# Designing an antibody against archaeal Rpo5

A surface that mixes carboxylates with hydrophobic side chains poses a chemical problem: a binder must cover the greasy parts without stranding charges away from water. The site here, on the archaeal RNA polymerase subunit Rpo5, was an acidic helix with leucine and isoleucine along it, flanked by strands and a loop. All structures and binding effects described here were computed, not measured.

Target: MKKIDPTHHELVPEHVVLEEEEVEDLLQIYNITRDKLPLIKAADPVVKAIGARPGQVVKIIRRGSPAGEAVTYRLIIK

Starting antibody Fv: VH: EVQLVESGGGLVQPGGSLRLSCAASGYDFGRGRMNWVRQAPGKGLEWMGWISVFFGITIYADSVKGRFTFSLDTSKSTAYLQMNSLRAEDTAVYYCARSGKGGVMEYWGQGTLVTVSS VL: DIQMTQSPSSLSASVGDRVTITCKASQNIDDKLAWYQQKPGKAPKALIYSASNLQSGVPYRFSGSGSGTDFTLTISSLQPEDFATYYCQQSYSKPWTFGQGTKVEIK

A model of the two together, with the target as the first chain:
């Protein structure tokens, strides 16, 4: 089976790891705590490919929807 | 290394307009926040707001909301402050500043003086 | 809006003195407090972030403490280059606000 880099697949949304200051901003902007964020597993192929670790937050950018660009944020867990 | 350089300050009459520039280097313009802070002569610091492309958000302090507009040109790594309907109380040194850990403004430009006077 | 009140507004001190400046927030800001030093004609310089963490390159004679509403900046042994105006600033809630400043002058 050929190894595929999931970050380059056409249907995979862009994933950007937030710096800690950006996480602080995110939580303040939405007035939430870290535990209220949607989750993503560290074992997720894209999370592994970008080298992200549990405890970090990723910005997921989905393009090409009828509403244009959709953005979500997820906390990485084990 | 992050460097910020403001320009565009000068003398303007009340009711006038002026655009300030903040040229940045060593800074990923798609990340972080660019703050604008002003200081009237002999007075303290006043936060005016910040702009973030990363979150798609611009926040203005009430004192400047509606009269001032922040914008970015990512191709030139430059932030802009458009000031309209200027008043004498807008006379100040204007700084751009990038905030870092805990919201602290780690990097500041040298400031540019705006004088609003007849 | 969260108001930040510094005490004192000014003080006179000698080289070698221990200097303490306080900053009181009008409501809880957790540890979202920074301290800045500003010399005449210069931009502010960050000293402390998150109430107690020293910025890189800042001398160890500077320290910060406090949480909630009451915060302190301490200079353990004042040096000639420390004569400046000091500002606290909260980043807990928009609009972000500064204290009115504390001028430290040579006695």
């Amino acid at each position: 089976m050929k190894k595929i880099d999931p970050t380059h697949h056409e249907l995979v949304p862009e994933h950007v790891v937030l710096e800690e200051e950006e996480v602080e901003d995110l939580l303040q902007i939405y007035n939430i705590t870290r535990d209220k964020l949607p989750l993503i597993k560290a074992a997720d192929p894209v999370v592994k490919a970008i080298g992200a670790r549990p405890g970090q937050v990723v910005k997921i950018i989905r393009r090409g929807s009828p509403a244009g660009e959709a953005v979500t944020y997820r906390l990485i867990i084990k | 290394e992050v460097q910020l350089v403001e320009s565009g300050g000068g003398l303007v009459q009340p009711g006038g307009s002026l655009r300030l520039s903040c040229a940045a280097s060593g800074y990923d313009f798609g990340r972080g926040r660019m703050n604008w802070v002003r200081q009237a002569p002999g007075k303290g610091l006043e936060w005016m707001g910040w702009i973030s492309v990363f979150f798609g958000i611009t926040i203005y302090a009430d004192s400047v909301k509606g009269r001032f507009t922040f914008s970015l040109d990512t191709s030139k790594s430059t932030a802009y402050l458009q000031m309209n309907s200027l008043r004498a109380e807008d006379t100040a040194v204007y700084y751009c500043a990038r905030s870092g850990k805990g919201g602290v403004m780690e990097y500041w430009g040298q400031g540019t003086l705006v004088t609003v006077s007849s | 809006d969260i108001q930040m009140t510094q005490s004192p507004s000014s003080l006179s001190a000698s080289v070698g003195d221990r200097v303490t400046i306080t900053c009181k927030a009008s409501q809880n800001i957790d540890d979202k407090l920074a301290w800045y030093q500003q010399k005449p004609g210069k931009a502010p310089k960050a000293l402390i972030y998150s109430a107690s963490n020293l910025q890189s390159g800042v001398p160890y004679r500077f320290s910060g403490s406090g949480s909630g509403t009451d915060f302190t900046l301490t200079i353990s042994s004042l040096q000639p280059e420390d004569f400046a105006t000091y500002y606290c600033q909260q980043s807990y809630s928009k609009p972000w606000t500064f204290g009115q400043g504390t001028k430290v002058e040579i006695k």

H: and L: mark the antibody's heavy and light chains, each numbered sequentially; unprefixed residues belong to the target. Each design was made from, and compared with, the best so far, called the working design.

## 1. H:G102H

In CDR-H3, H:G102 hydrogen-bonded to E24 through its backbone. With histidine there, engagement with the target was predicted to be impaired. No reliable pose emerged, leaving the cause uncertain, and the starting design stayed.

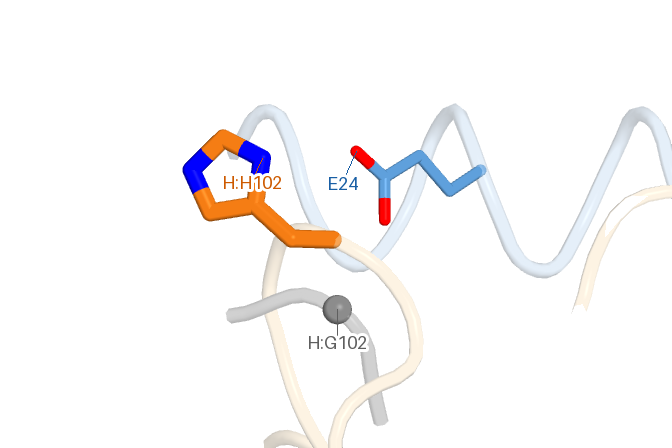
H:G102H near E24, with the old residue gray, the new orange and the target's residues blue. Only one of the repeated predictions is pictured each time, with dashes for its possible hydrogen bonds; the text goes by what most predictions agree on, which may be fewer bonds.

## 2. H:G103H

The neighboring H:G103 only grazed E24. In the H:G103H variant, predicted recognition was far better. The histidine lay against E21, E24 and D25 and hydrogen-bonded to D25, probably filling vacant space with a ring suited to acidic neighbors. H:R33 traded D25 for E19, while H:W50 and L:K94 gained contact with D25. This became the working design.

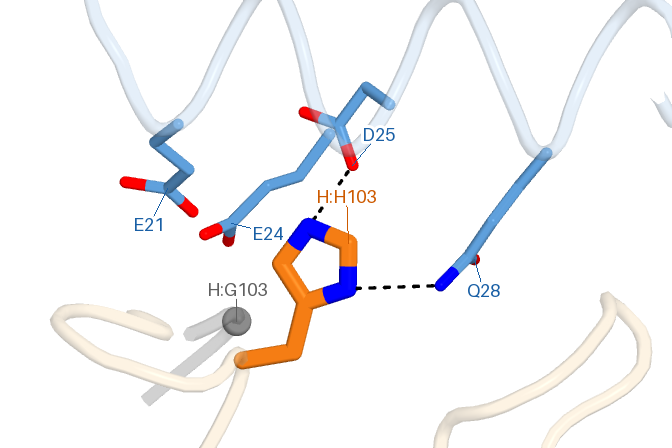
H:G103H with E21, E24, D25 and Q28.

## 3. H:F54I/H:F55Y

In CDR-H2, H:F54 rested on V16, L18, E22 and K59, and H:F55 on L18, E22, D25, L26, I29 and Y73. The pair of mutations made the modelled binder much less sticky. Isoleucine packed only against E22, while tyrosine hydrogen-bonded to the E22 backbone but left L18 and D25. Lost hydrophobic coverage was a plausible cause.

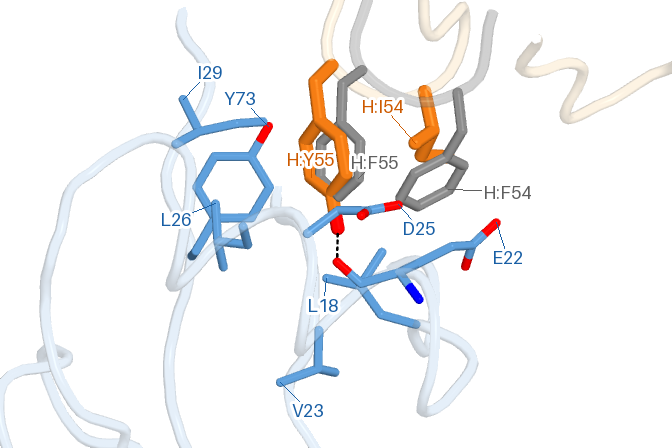
H:F54I/H:F55Y with L18, E22, D25, L26, I29 and Y73.

## 4. H:R33N/H:V53N

H:R33 formed salt bridges with E19 and E22; H:V53 had no stable target contact. With both replaced, engagement was predicted to be enhanced. Neither asparagine held a steady contact, so the interface did not explain the gain. Both were carried into the working design.

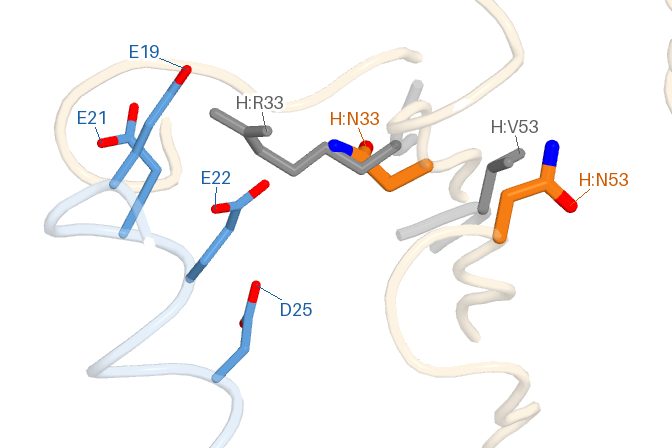
H:R33N/H:V53N with E19, E21, E22 and D25.

## 5. H:G102H

H:G102 now only brushed E21. In this H:G102H variant, computed recognition was about the same. The histidine found no lasting partner, suggesting that it was merely tolerated in this background, and it was not kept.

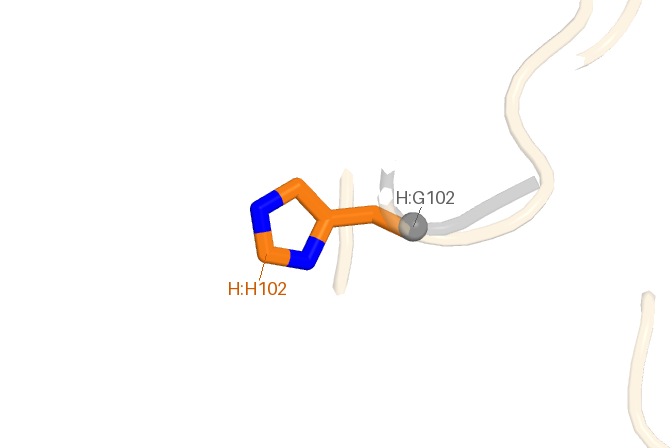
H:G102H, with no target residue close enough to draw.

## 6. H:F54G/L:Y92F

H:F54 covered the patch around V16 and L18, and the L:Y92 backbone hydrogen-bonded to Q28. These mutations were predicted to leave the binder far less sticky. Glycine kept a backbone bond to K59 but none of the packing, and L:F92 scarcely reached Q28. Either loss could have mattered.

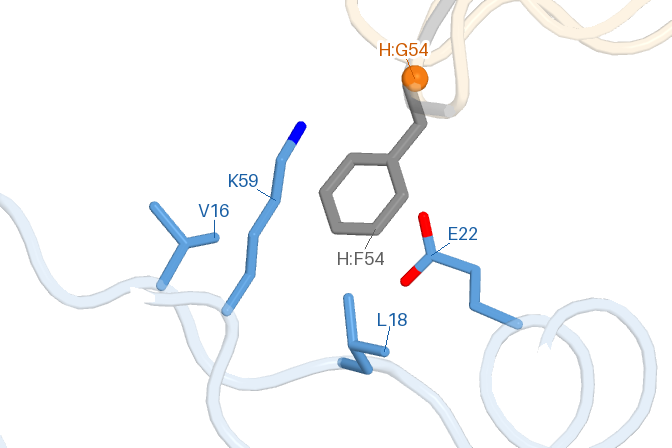
H:F54G with V16, L18, E22 and K59.

## 7. H:F54T/H:I57V

H:F54 spanned V16 to K59 across the surface, while H:I57 leaned on I29. With threonine and valine, engagement was expected to be impaired. Valine still met I29. Threonine hydrogen-bonded to E22 but gave up packing on V16, L18 and K59, probably a poor exchange.

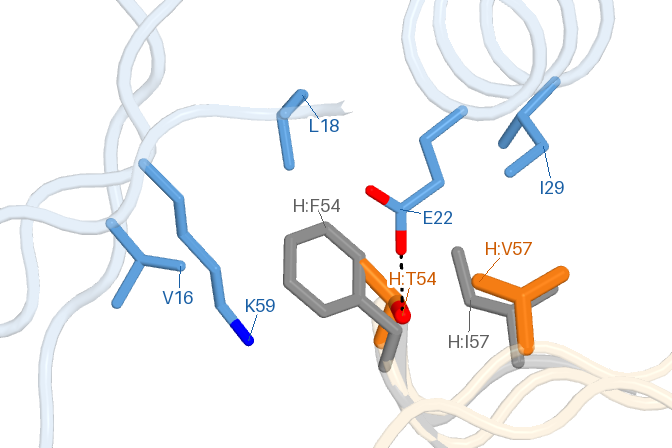
H:F54T/H:I57V with V16, L18, E22, I29 and K59.

## 8. H:R31V/H:I57L

In CDR-H1, H:R31 formed a salt bridge with E22 and a hydrogen bond to the V17 backbone; H:I57 touched I29. Predicted recognition by this variant was far poorer. Leucine retained I29, whereas valine could supply neither polar interaction, making the missing arginine the likelier cause.

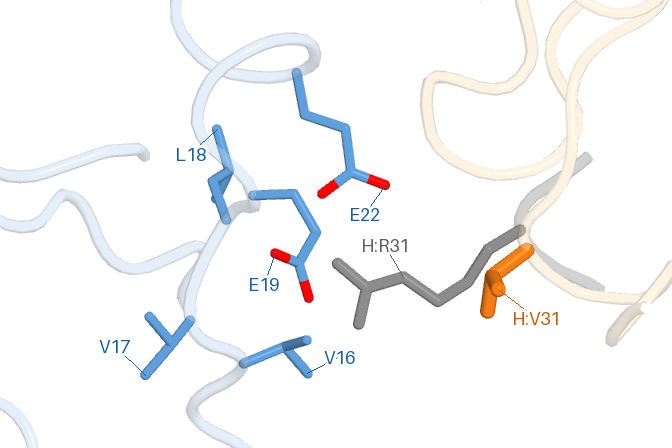
H:R31V with V17, E19 and E22.

## 9. H:F54R/H:G100R

H:F54 lay over V16, L18, E22 and K59, and H:G100 hardly touched E21. The arginines rendered the modelled binder much less sticky. H:R54 gained a salt bridge to E22 but lost packing on V16 and K59; H:R100 remained marginal, and H:H103 added a bond to Q28. Charge apparently could not substitute for the ring.

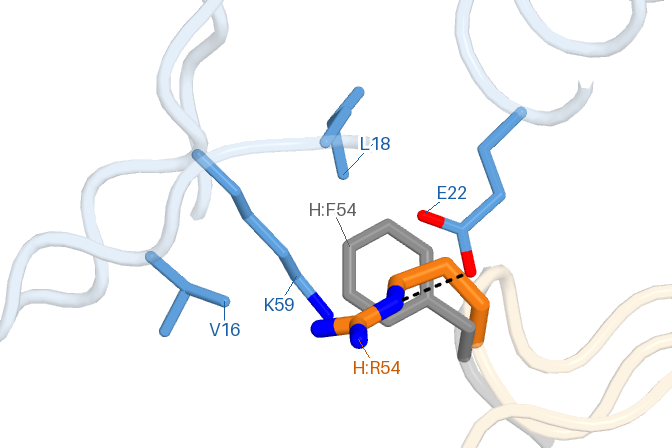
H:F54R with V16, L18, E22 and K59.

## 10. H:F55Y

H:F55 nestled among L18, E22, D25, L26, I29 and Y73. With tyrosine as the only change, engagement was predicted to be severely impaired. The residue bonded to the E22 backbone and lost L18 and D25. Burying a hydroxyl in this largely nonpolar pocket probably cost more than the bond repaid.

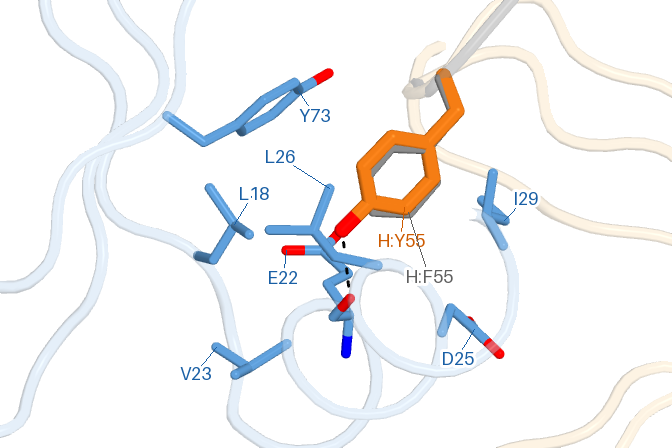
H:F55Y with L18, E22, D25, L26, I29 and Y73.

## 11. H:F55N

The same pocket-filling phenylalanine was changed to asparagine. Computed recognition was far poorer. The small amide only skimmed D25, I29 and Y73, while H:F54 lost V16 and H:H103 lost packing on E24 and D25. The ring thus seemed to support neighboring contacts too.

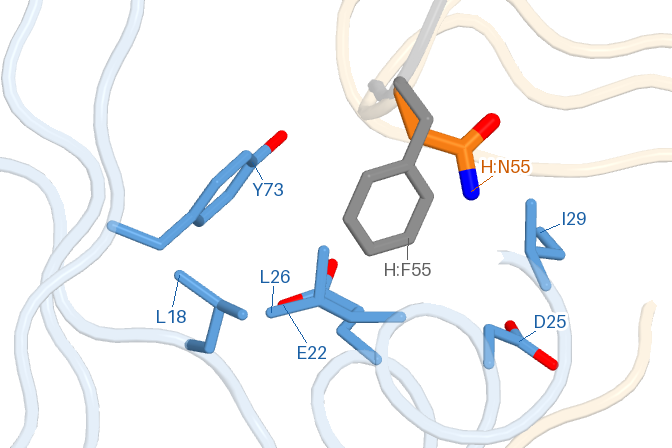
H:F55N with L18, D25, L26, I29 and Y73.

## 12. H:R31H/H:F54Y

H:R31 held V17 and E22, beside H:F54 on the V16 patch. The double mutation was predicted to make the binder far less sticky. Histidine, shorter and mostly neutral, barely reached E22, and tyrosine lost V16. Their separate effects could not be distinguished.

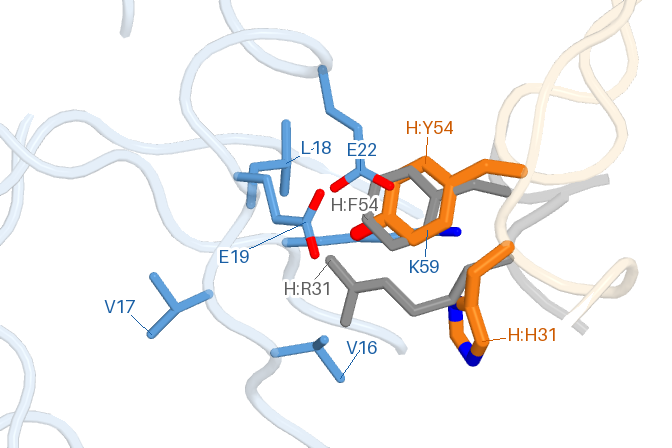
H:R31H/H:F54Y with V16, V17, L18, E22 and K59.

## 13. H:F55N/L:K32R

H:F55 occupied its pocket, and L:K32 formed a salt bridge with E24. With these mutations, engagement was expected to fall sharply. Arginine preserved the bridge, but asparagine again left the pocket mostly empty, which design 11 suggested was explanation enough.

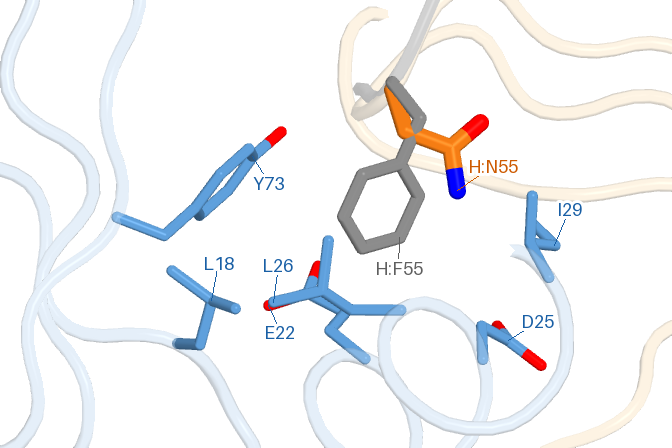
H:F55N with L18, L26, I29 and Y73.

## 14. H:W50Y/H:I57M

H:W50 pressed against D25 and I29, and H:I57 against I29. In this variant, predicted recognition was far poorer. Methionine kept I29, but the smaller tyrosine ring reached only D25, possibly exposing part of I29. H:H103 also shifted its backbone partner from E21 to D25.

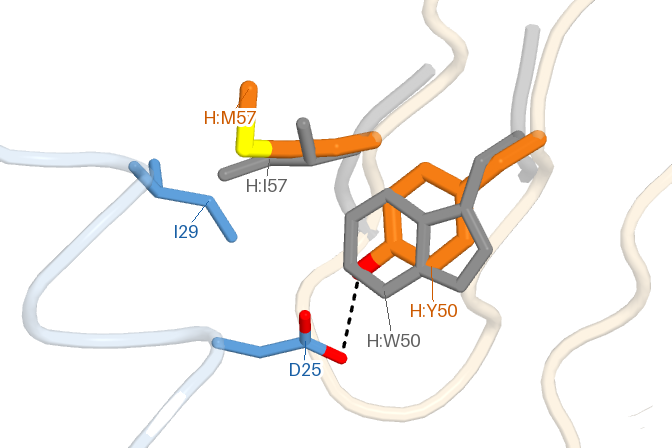
H:W50Y/H:I57M with D25 and I29.

## 15. H:G56N/H:I57A

H:G56 had no steady contact, and H:I57 sat on I29. The mutations rendered the modelled binder stickier. Asparagine found no stable partner, alanine still touched I29, and new packing appeared between H:I59 and I29 and between L:K94 and Q28. Less bulk may have allowed a closer fit, though neither mutation was tested alone. Both entered the working design.

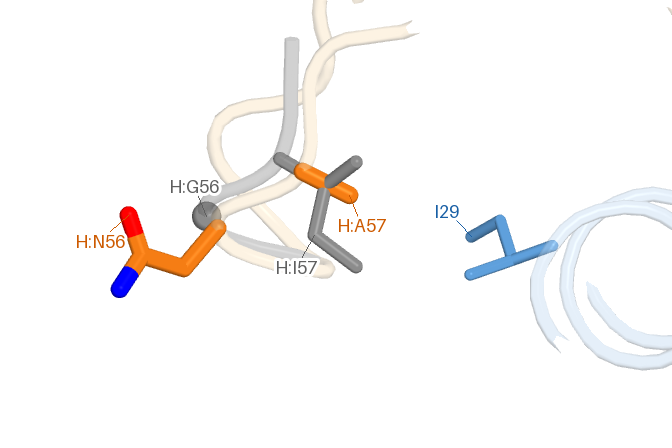
H:G56N/H:I57A with I29.

## 16. H:F54I/H:F55Y

In the updated working design, both phenylalanines retained their earlier contacts. With isoleucine and tyrosine, engagement was predicted to be greatly impaired. Isoleucine packed only on L18, and L:K94 lost its packing on Q28. Tyrosine kept the pocket contacts and bonded to the E22 backbone, but presumably still paid for burying its hydroxyl.

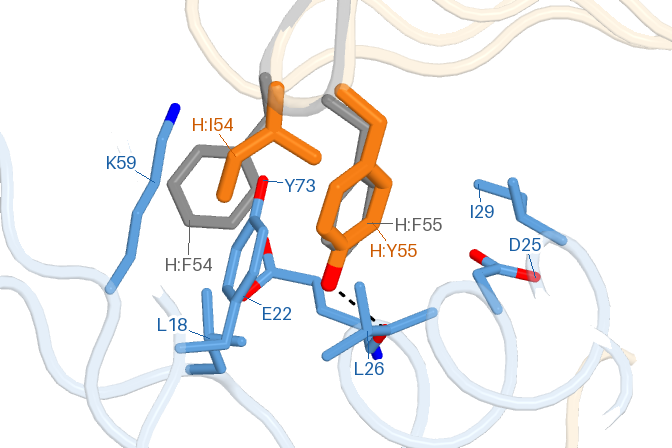
H:F54I/H:F55Y with L18, E22, L26, I29, K59 and Y73.

## 17. H:F55Y/H:G102H

H:F55 filled the pocket, and the H:G102 backbone now bonded to E21. Computed recognition by this variant was far poorer. Tyrosine bonded to the E22 backbone but lost L18, and histidine only grazed E21. Given design 10, tyrosine was the stronger suspect.

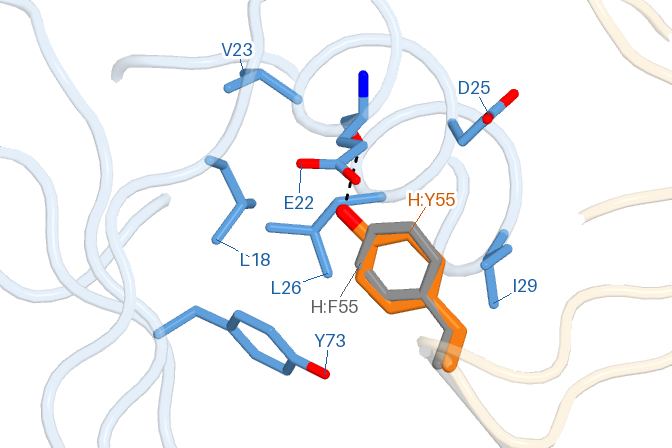
H:F55Y with L18, E22, D25, L26, I29 and Y73.

## 18. H:G100H/H:G102H

H:G100 brushed E21, to which the H:G102 backbone was bonded. The histidines left the binder's predicted stickiness essentially unchanged. H:H102 retained that bond, and H:H100 packed against and hydrogen-bonded to E19, perhaps too exposed a contact to add much. Neither was kept.

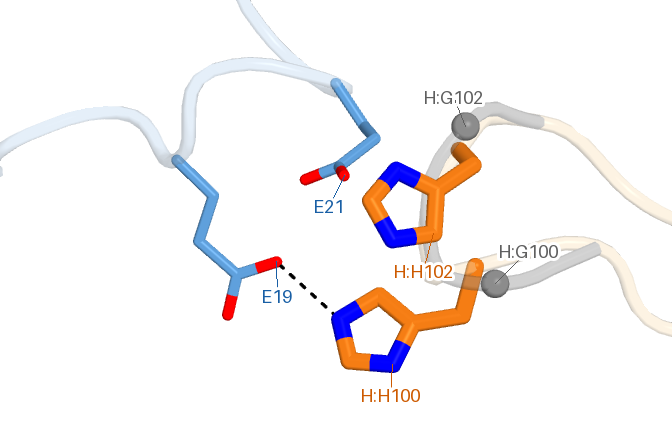
H:G100H/H:G102H with E19 and E21.

## The final design

Design 15 was the best overall, carrying H:R33N/H:V53N/H:G56N/H:I57A/H:G103H. It was predicted to bind far better than the start, with a confidently modelled interface.

Final sequence: VH: EVQLVESGGGLVQPGGSLRLSCAASGYDFGRGNMNWVRQAPGKGLEWMGWISNFFNATIYADSVKGRFTFSLDTSKSTAYLQMNSLRAEDTAVYYCARSGKGHVMEYWGQGTLVTVSS VL: DIQMTQSPSSLSASVGDRVTITCKASQNIDDKLAWYQQKPGKAPKALIYSASNLQSGVPYRFSGSGSGTDFTLTISSLQPEDFATYYCQQSYSKPWTFGQGTKVEIK

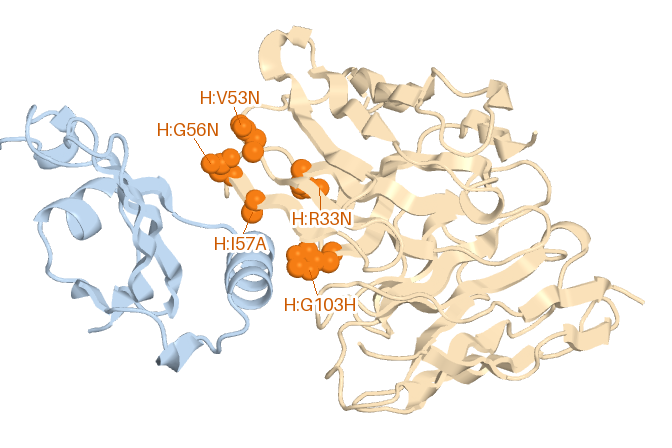
The final complex, with the target pale blue, the binder pale orange and side chains differing from the start as orange spheres.

## What this target wants

The predictions favored a hydrophobic center. The clearest preference was for H:F55 in the pocket bounded by L18, L26, I29 and Y73, where both tyrosine and asparagine fared badly. They also favored H:F54 over V16 and L18, and H:W50 over D25 and I29, although these were only changed alongside other positions. Alanine sufficed at H:57, with H:N56 beside it and H:I59 sharing I29.

Around that center, they favored well-placed polar partners: H:H103 against E21, E24 and D25, and probably H:R31 reaching V17 and E22. The light chain contributed salt bridges from L:K32 to E24 and L:K94 to D25, and hydrogen bonds to Q28 from L:S91, L:Y92, L:K94 and L:W96.

The predictions argued against shrinking the central aromatics or making them polar, even for a new hydrogen bond. Histidine at H:102 brought no benefit. Nor was positive charge automatically useful on this acidic surface: H:R33 was dispensable, and the design with extra arginines was predicted to bind far worse.